# Designing a minibinder against glycerate dehydrogenase

The target is glycerate dehydrogenase from Pseudomonadota.

Target sequence: MRVAVLDDYQGVALKLVDWGTLPGVTVVPFRDHVHDPDLLVARLQGYDAVMRIRERTEFPRSVLERLPDLKLFLATGMRNARSLDLEAADDLGITVCTTNALHQTTVEVTWALIFELMRNLPAETESLRAGGWQVGLGRGLAGKTLGIVGLGNMGIPVAKIGQVLGMNVVAWSANLTPERTAPHDVTCVTKDELFATSDVITLHLPHSDTTEGTVGARELGLMKPRSVIVNTARPALWDEAALYAALREERIGGAGMDVYMVEPLPDDHPFRHLRNVVATPHIGFVTEENFEIFYRQTHENLRAYLDGSPINVISGSRPFLPDSQVAQQMHAQKLASSKRA

Starting binder: SEEAREQALHDLAEAMEYFLDFMEEQIEEGDGIGFEALDSNRESFAAAKASGSYEDFKELVDAVREYVLNSDDEDLEKMFELLDQAFQQFEAVN

Here is the predicted structure of the unmutated complex.
Amino acid sequence: MRVAVLDDYQGVALKLVDWGTLPGVTVVPFRDHVHDPDLLVARLQGYDAVMRIRERTEFPRSVLERLPDLKLFLATGMRNARSLDLEAADDLGITVCTTNALHQTTVEVTWALIFELMRNLPAETESLRAGGWQVGLGRGLAGKTLGIVGLGNMGIPVAKIGQVLGMNVVAWSANLTPERTAPHDVTCVTKDELFATSDVITLHLPHSDTTEGTVGARELGLMKPRSVIVNTARPALWDEAALYAALREERIGGAGMDVYMVEPLPDDHPFRHLRNVVATPHIGFVTEENFEIFYRQTHENLRAYLDGSPINVISGSRPFLPDSQVAQQMHAQKLASSKRA
Amino acid sequence: SEEAREQALHDLAEAMEYFLDFMEEQIEEGDGIGFEALDSNRESFAAAKASGSYEDFKELVDAVREYVLNSDDEDLEKMFELLDQAFQQFEAVN
């Protein structure tokens, strides 16, 4: 069995787990990313399995149907069809397995980006390494306002850390209510109030038709001139062109980002060079602890597949044949939601 | 009546299965939703379906409600409202 490991940027695929405990398995890691679907198909010819790290490479039907030898897809840390066509995988007889992940690692990167923006850490660290000393003034967080866009599993711990640092925390999302914010000592505000009053804004919404473009030119125009905005969730939550204009014209204080519409970020992308941007290369999930889970569970999934009893399997094909009116209403609701734009 | 109870139980079980399938489709790792949470809910559902117990379904629906509220996901919330309607109908005949 030949297994391709895609997007092994860290070069750890052969180090994190002993593939030699799986008889007849050859693992071939690729450290570079392939954007072109034709080149991806060419790379993967003759592989029986592919391991993908999170969403690093997209697998639409048009790619999967051109891989006749592929029988096993070893996904990590995901179960949805956004970047892997699960229905196509089912149609083509490709078994798809996945792993768990640690979610709190994204909270860590969110705060890292805030601290780097507010305390000028990249410039101060660079100066010290170059034989210099202090070069600027940072901005403290105590008494400042933290605006949380999406007070869910990621937004709640971000809010709690802000409170420990002495910040005033406000939150907004389309469905958020004062009853849901009160247990966390967070003030529920309107979208416009959040953007107009916050010194630091963080995004923690899932990507959907209703959350796409949550931050556009209008919201950026409400922001205070020295305020900063941080996105560690999904790149589609903000309008990249509007953000670039606001940053270039210095209409806002800066931005922190870990996620991009095209990944890896193109060499000529202006976010690489803007002085009011702190950008990291989608490392919110990139920890030793997460990669231990990804590789250990992938090894278990592959062993179980070779033994003829695959585990942690996900499927895209589910015929809908409900008897009940409520289940029929649920199906109609799902279809109506996916048509909103 | 026993017939009304059996129908409400069937409708609730079908609604729960649909909801868990929908939740699986909506899972994105960056949202704090884990594979283990879904598997725990599916195990609890299998047990509740086997027992037909009001208490087992109530515990499950309450756990799913907590999950949905912590997700801050509009589509999950709307879908959960329909599931909760099926549960209320089951509750009313128990």
């Amino acid at each position: 069995m030949r297994v391709a490991v895609l997007d092994d940027y860290q070069g750890v695929a052969l180090k994190l787990v002993d593939w030699g405990t799986l008889p007849g398995v050859t693992v071939v890691p690729f450290r570079d990313h392939v954007h072109d679907p034709d080149l991806l198909v060419a790379r993967l010819q003759g592989y029986d399995a592919v391991m993908r790290i999170r969403e690093r490479t997209e697998f639409p039907r048009s790619v999967l149907e051109r891989l006749p030898d592929l029988k096993l897809f070893l996904a990590t840390g995901m179960r949805n069809a956004r970047s892997l066509d699960l229905e196509a995988a089912d149609d083509l007889g490709i078994t798809v397995c996945t792993t768990n992940a640690l979610h709190q690692t994204t909270v860590e990167v969110t705060w890292a980006l805030i601290f780097e923006l507010m305390r000028n850490l990249p410039a101060e660290t660079e100066s010290l390494r170059a034989g210099g000393w202090q070069v600027g003034l940072g901005r403290g967080l105590a008494g400042k306002t933290l605006g949380i866009v999406g007070l869910g599993n990621m937004g709640i711990p971000v809010a709690k850390i802000g409170q420990v640092l002495g910040m005033n925390v406000v939150a907004w999302s389309a469905n958020l209510t004062p009853e849901r914010t009160a247990p966390h000592d967070v003030t529920c505000v309107t979208k416009d109030e959040l953007f107009a009053t916050s010194d630091v804004i963080t995004l923690h919404l899932p990507h959907s038709d209703t959350t796409e473009g949550t931050v556009g030119a209008r919201e950026l125009g409400l922001m205070k001139p020295r305020s900063v905005i941080v996105n560690t969730a999904r790149p589609a939550l903000w309008d990249e062109a509007a953000l670039y204009a606001a940053l270039r014209e210095e209409r806002i204080g800066g931005a922190g980002m870990d996620v991009y519409m095209v990944e890896p970020l193109p060499d000529d992308h202006p976010f690489r060079h803007l002085r009011n941007v702190v950008a990291t290369p989608h490392i919110g999930f990139v920890t030793e602890e997460n990669f231990e889970i990804f590789y250990r569970q992938t090894h278990e999934n592959l062993r179980a597949y070779l033994d003829g009893s695959p585990i942690n399997v996900i499927s895209g094909s589910r015929p809908f044949l409900p008897d009940s009116q409520v289940a029929q209403q649920m199906h109609a609701q799902k279809l109506a939601s996916s048509k909103r734009a | 009546s026993e017939e009304a109870r059996e129908q409400a139980l069937h409708d609730l079980a079908e609604a729960m299965e649909y909801f868990l399938d929908f939740m699986e489709e909506q899972i994105e790792e960056g949202d704090g939703i884990g594979f283990e949470a879904l598997d725990s809910n599916r195990e609890s559902f299998a047990a509740a379906k086997a027992s037909g117990s009001y208490e087992d379904f109530k515990e499950l629906v309450d756990a799913v409600r907590e999950y949905v509220l912590n997700s801050d996901d509009e589509d999950l919330e709307k879908m959960f409202e329909l599931l909760d309607q099926a549960f209320q109908q089951f509750e009313a005949v128990n």

All structures and outcomes here are computed predictions, unconfirmed by experiment.

## The first helix and its adjoining loop

What does Tyr18Gln+Gly34Leu do to the starting binder, whose Tyr18 rests against target Phe320, Met330, His331 and Lys334 and hydrogen-bonds to His331, while its Gly34 has no stable contact?

The modelled interface deteriorates sharply, and the starting design remains the current lead. The mutant cannot be placed reliably on the target. Losing the aromatic ring may undo the packing, or leucine may restrict a loop that needs glycine's flexibility.

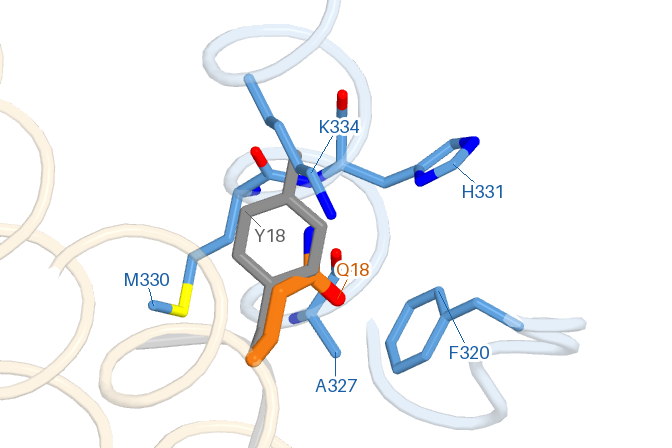
Tyr18Gln, with the old side chain gray, the new one orange, and target residues including Phe320, Met330 and His331 blue. In every panel, a dashed line is a polar contact in that particular model; the text goes by what most predictions agree on, which may be fewer bonds.

Does Gln26Arg matter, given that binder Gln26 has no steady partner?

It is predicted to be beneficial and becomes the current lead. The arginine's own surroundings do not explain this, since it lies near the similarly charged target Arg82. The gain may be indirect: binder Ile33 now meets target His103 and Asn153, and binder Tyr67 hydrogen-bonds to that asparagine.

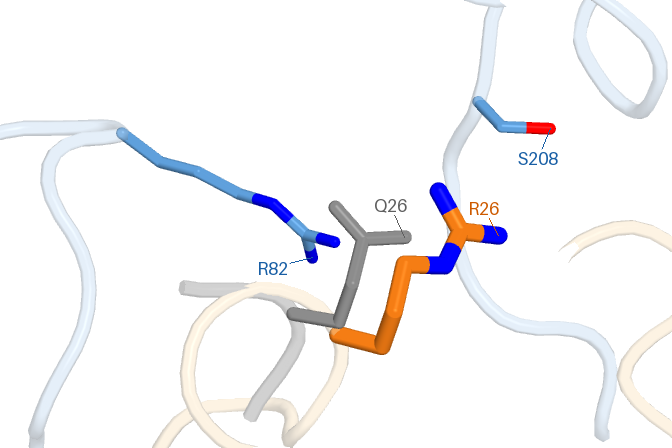
Gln26Arg beside target Arg82 and Ser208.

How does Gly30Asn+Ile33Phe fare, where binder Gly30 only grazes the target around Arg54 and His103, and binder Ile33 lies against target His103 and Asn153?

The modelled interface improves, and both mutations are kept. Asn30 packs against target Pro206, while Phe33 adds target Met154 to isoleucine's partners. Binder Asp31 gains salt bridges to target Arg54 and Arg234, although binder Tyr67 loses its hydrogen bond. The larger side chains probably fill this region better, but neither can be credited alone.

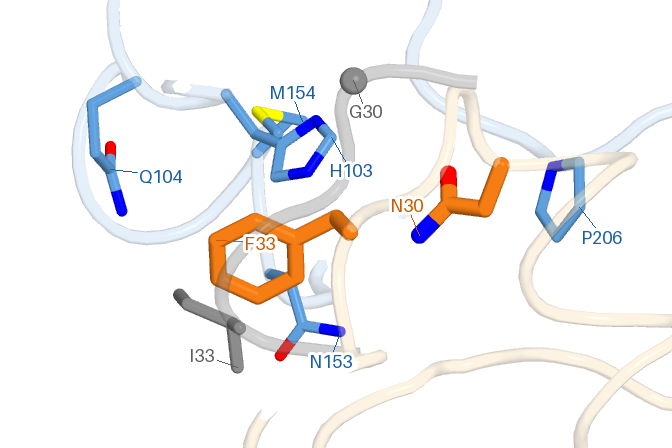
Gly30Asn+Ile33Phe near target His103, Asn153, Met154 and Pro206, with the old binder overlaid on the new pose.

Binder Phe22 leans on target Lys334, so what follows from Phe22Tyr?

The mutation is predicted to be neutral and is set aside. Tyrosine touches the same lysine, suggesting that the hydroxyl adds little to the ring.

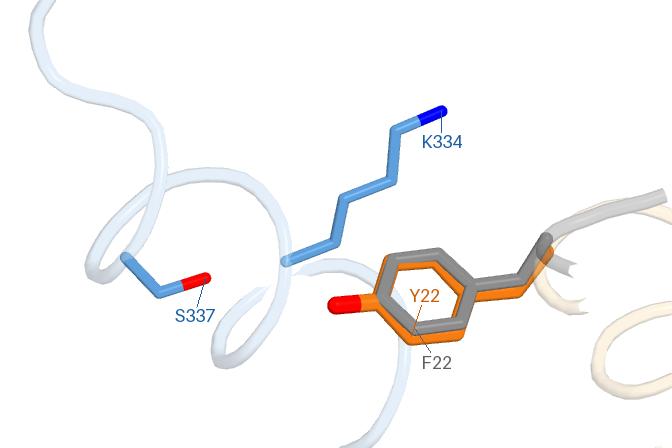
Phe22Tyr beside target Lys334 and Ser337.

What happens with Asp31Gly, when the aspartate forms salt bridges to target Arg54 and Arg234 and its backbone bonds to target His103?

The modelled interface holds steady, and the current lead stays. Glycine loses the salt bridges but bonds through its backbone to target Arg54, which may compensate.

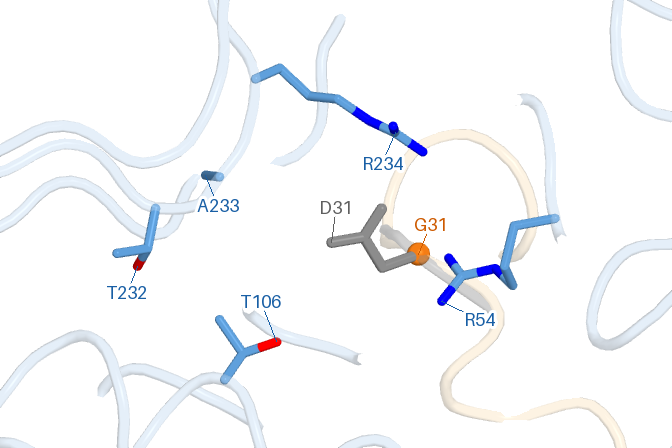
Asp31Gly near target Arg54, Thr106 and Arg234.

## The helices and their polar partners

Binder Leu69 bonds through its backbone to target Arg180, and binder Asp75 hydrogen-bonds to target Ser208. What does Leu69Glu+Asp75Glu change?

The pair is predicted to be neutral and is not kept. Glu69 retains the backbone bond, which needs no particular side chain. Glu75 bonds to target Thr210 and Ser337 instead, apparently an even trade.

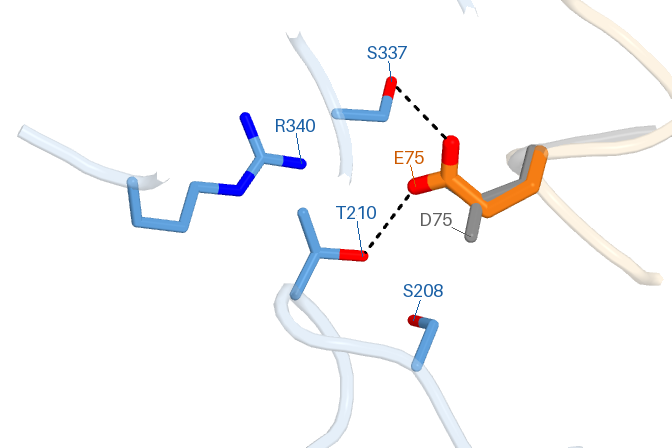
Asp75Glu among target Ser208, Thr210, Ser337 and Arg340.

What comes of Glu17Asp+Phe22Tyr+Phe35Tyr, where Glu17 has no lasting contact, Phe22 touches target Lys334 and Phe35 touches target Arg79?

The modelled interface improves, and all three enter the current lead. Asp17 brushes target Phe320, and Tyr22 stays on the lysine. Tyr35 packs against target Met78 and Arg79 and hydrogen-bonds to the latter's backbone. That bond is a plausible cause, as Phe22Tyr alone is neutral, but Asp17 could also contribute.

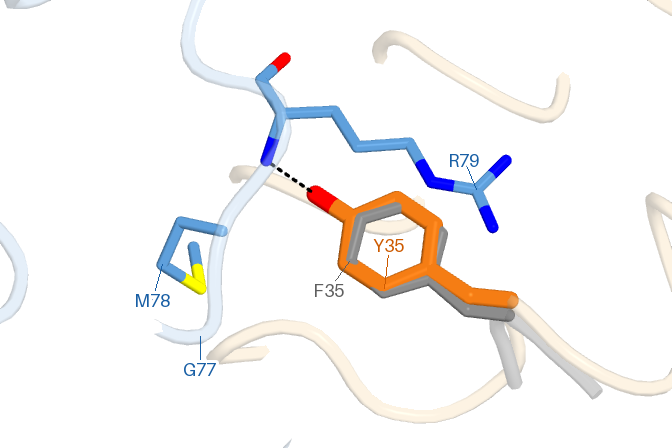
Phe35Tyr beside target Gly77, Met78 and Arg79.

Binder Arg26 now hydrogen-bonds to the backbone of target His207. How does Arg26Met compare?

It is predicted to be deleterious, so arginine stays. Methionine finds no stable partner, probably because its side chain, though long, cannot donate a hydrogen bond.

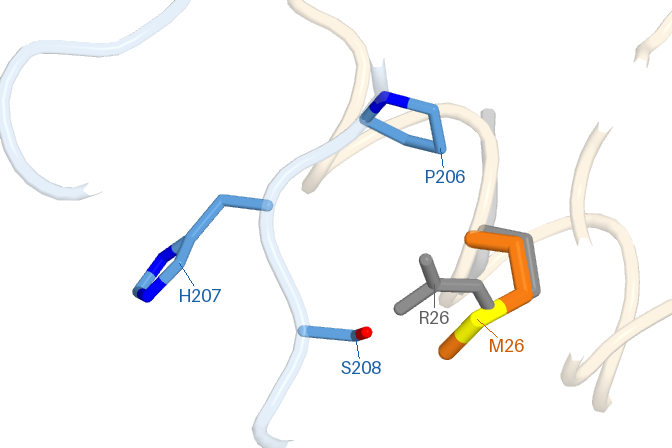
Arg26Met near target Pro206, His207 and Ser208.

## The loops and their surroundings

What is the effect of Asp31Gly+Tyr54Phe+Asn94Ser, when Asp31 pairs with target Arg54 and bonds through its backbone to target His103, while the other two lack steady contacts?

The modelled interface is essentially unchanged, and the mutant is dropped. The backbone of Gly31 bonds to both target residues, again suggesting that the aspartate's charge is dispensable.

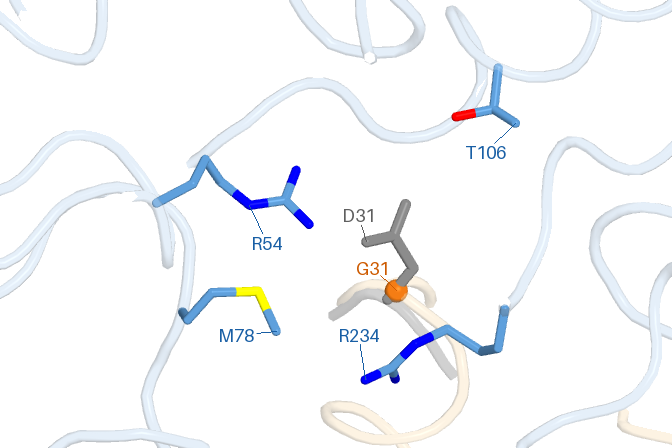
Asp31Gly with target Arg54, Met78, Thr106 and Arg234.

How does Asp11Trp+Glu29Gln+Asp31Ile fare? Asp11 touches target Ser324, Glu29 forms a salt bridge with target Arg82 and a backbone bond with target His207, and Asp31 engages target Arg54 and His103.

The modelled interface deteriorates, and the current lead stands. Trp11 still touches the serine, and Gln29 keeps the backbone bond but loses the salt bridge. Ile31 settles against target Thr106, Met154, Ala233 and Arg234. Because glycine is tolerated at binder position 31, branched bulk there or the lost charge at 29 seems likelier to blame than removing Asp31.

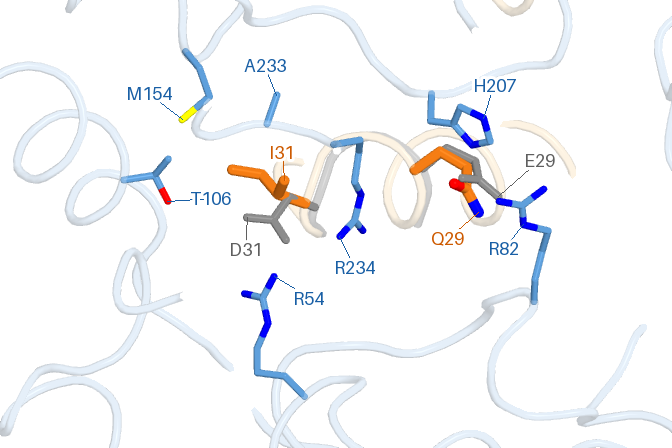
Glu29Gln+Asp31Ile among target Arg54, Arg82, Met154, His207 and Arg234.

Binder Leu69 now only skims target Arg180. What does Leu69Glu do alone?

It is predicted to be neutral and is left out. Glutamate also just skims the arginine, so a nearby opposite charge need not yield a salt bridge.

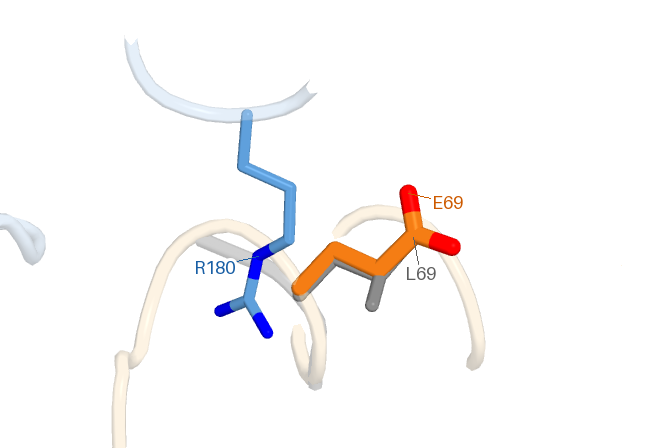
Leu69Glu beside target Arg180.

What about Gly32Met+Tyr35Phe, given that the Gly32 backbone bonds to target His103, and Tyr35 contacts target Met78 and Arg79?

This mutant is predicted to be deleterious and is discarded. Met32 retains a backbone bond and packs against target His103 and Thr105. Phe35 leaves its former partners for that same histidine. The result fits a role for the tyrosine hydroxyl, although methionine may also distort the loop.

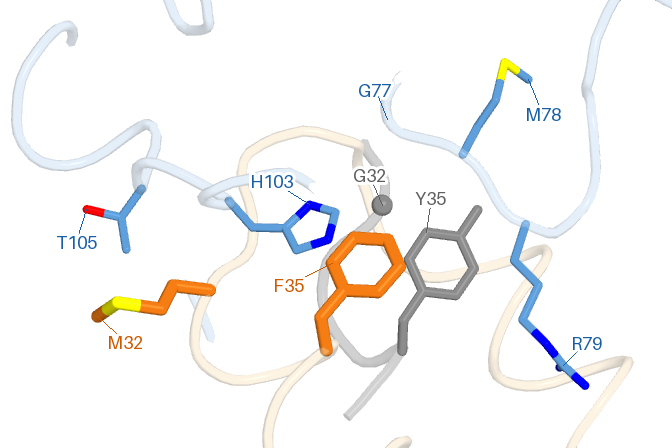
Gly32Met+Tyr35Phe near target Met78, Arg79, His103 and Thr105.

Binder Asp72 sits against target Gly150 and Leu151, hydrogen-bonding to the leucine's backbone and to target Ser173. What follows from Asp72Arg?

The modelled interface deteriorates severely, so aspartate is retained. No dependable binding arrangement emerges. This glycine-rich target loop probably suits a small hydrogen-bond acceptor, whereas arginine is a long, positive donor.

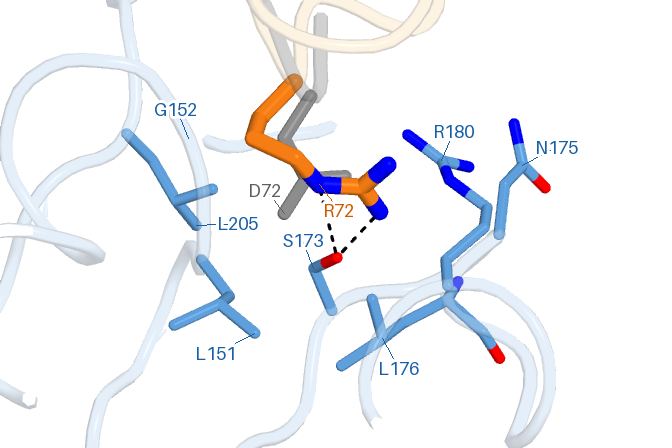
Asp72Arg with target Leu151, Gly152, Ser173 and Arg180.

## The target's C-terminal region and central loops

What does Phe33Tyr+Leu82Ala+Ala86Glu do? Phe33 contacts target His103, Gln104, Asn153 and Met154; Leu82 contacts target Gln329, Met330 and Gln333; and Ala86 contacts target Val326.

The combination is predicted to be neutral and is not adopted. Tyr33 loses target Gln104, Ala82 makes only glancing contact, and Glu86 stays on the valine. Binder Ala15 now meets target Met330, perhaps offsetting the missing leucine.

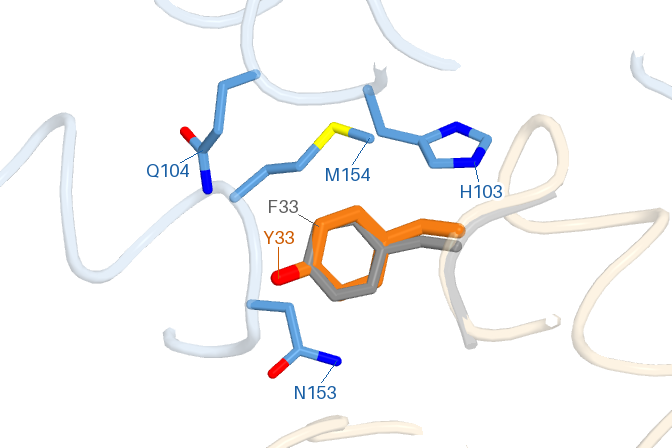
Phe33Tyr beside target His103, Gln104, Asn153 and Met154.

How does Arg26Gln+Glu28Asp+Phe33Tyr compare? Arg26 bonds to target His207, Glu28 lies along target Met78, Arg79 and Asn80 with a backbone bond to target Arg234, and Phe33 sits as just described.

The modelled interface deteriorates greatly, and none is kept. Gln26 has no steady partner, Asp28 shifts to a salt bridge with target Arg234, and Tyr33 retains only target Asn153 and Met154. Binder Glu29 also loses its bonds to target Arg82 and His207. Since Phe33Tyr also appears in a neutral mutant, disruption around binder positions 26 and 28 is the likelier cause.

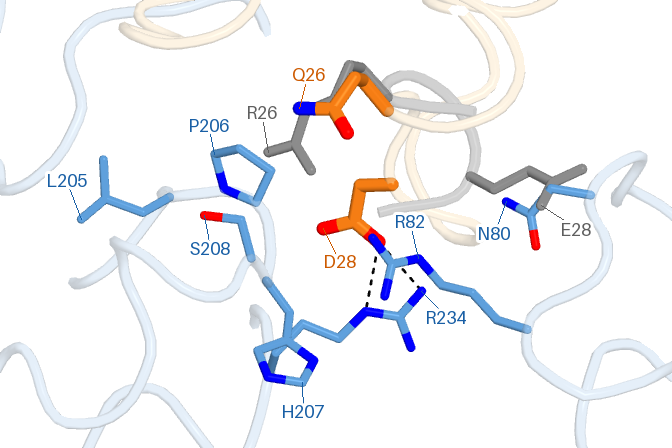
Arg26Gln+Glu28Asp among target Asn80, Arg82, His207 and Arg234.

What results from Glu14Lys+Leu69Tyr+Asn70Gln? Glu14 touches target Phe320, Pro322 and Ala327 and hydrogen-bonds to target Asp323 and Ser324, despite the aspartate's like charge. Leu69 grazes target Arg180, and Asn70 shares a backbone bond with target Asn153.

The predicted effect is neutral, leaving the current lead in place. Lys14 exchanges the hydrogen bonds for a salt bridge to target Asp323, Tyr69 rests on the arginine, and Gln70 keeps the backbone bond. Gains and losses may cancel.

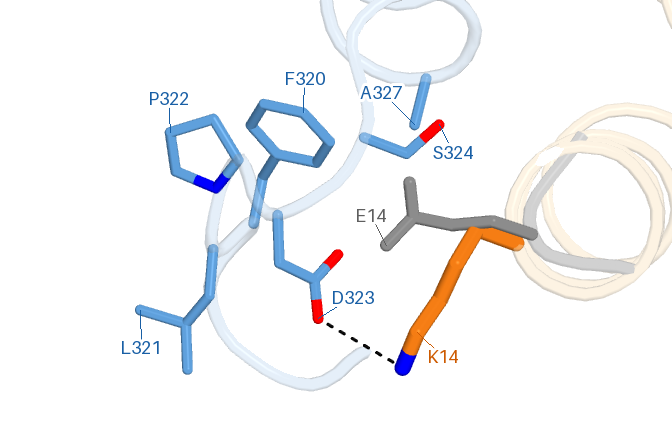
Glu14Lys near target Phe320, Pro322, Asp323 and Ser324.

What does Asn30Gln+Leu69Glu+Phe87Tyr do, where Asn30 rests on target Pro206, Leu69 brushes target Arg180 and Phe87 has no stable contact?

The modelled interface stays about level, and the mutations are not retained. Gln30 only lightly touches the proline and nearby residues, while Glu69 and Tyr87 add no contacts. Close packing at binder position 30 therefore seems optional.

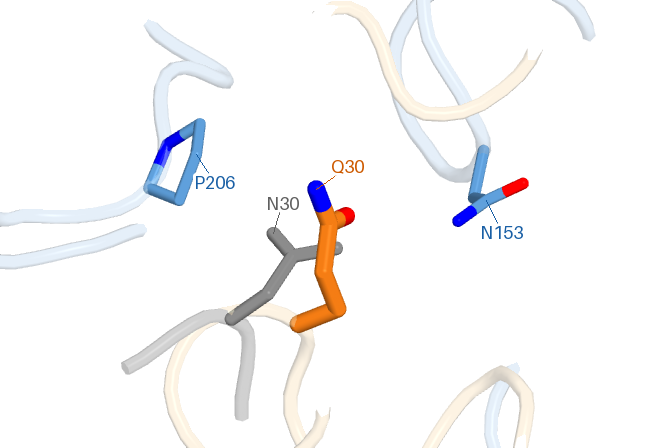
Asn30Gln beside target Asn153 and Pro206.

## The whole interface

The best design carries Glu17Asp+Phe22Tyr+Gln26Arg+Gly30Asn+Ile33Phe+Phe35Tyr, and its modelled interface is much better than that of the starting binder.

Final binder: SEEAREQALHDLAEAMDYFLDYMEERIEENDGFGYEALDSNRESFAAAKASGSYEDFKELVDAVREYVLNSDDEDLEKMFELLDQAFQQFEAVN

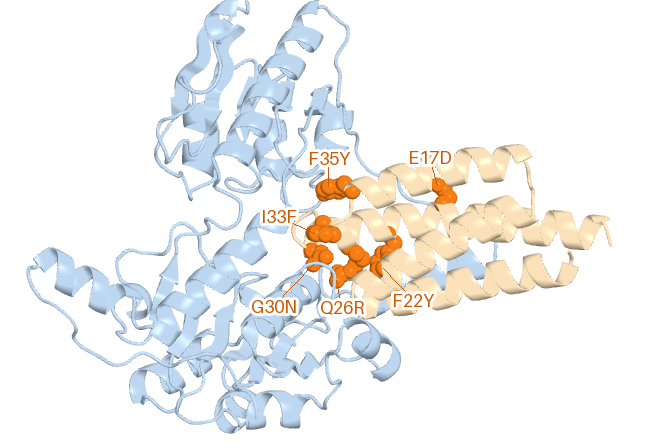
The final complex, with the target pale blue, the binder pale orange and side chains that differ from the start as orange spheres.

The predictions favor binder side chains that hydrogen-bond to the target's loop backbones: arginine at 26 for target His207, tyrosine at 35 for target Arg79, and aspartate at 72 for target Leu151. Single mutations support positions 26 and 72. Combined mutants give less direct support for Tyr35, glutamates at 28 and 29, an aromatic ring at 33 against target Asn153 and Met154, and tyrosine at 18 against target Met330 and His331.

Binder positions 14, 22, 30, 69, 75 and 82 appear tolerant of the replacements tried, and position 31 accepts glycine. The predictions disfavor arginine at 72 and methionine at 26. More tentatively, they argue against shortening Glu28, neutralizing Glu29, or putting bulky hydrophobic side chains at binder loop positions 31, 32 and 34.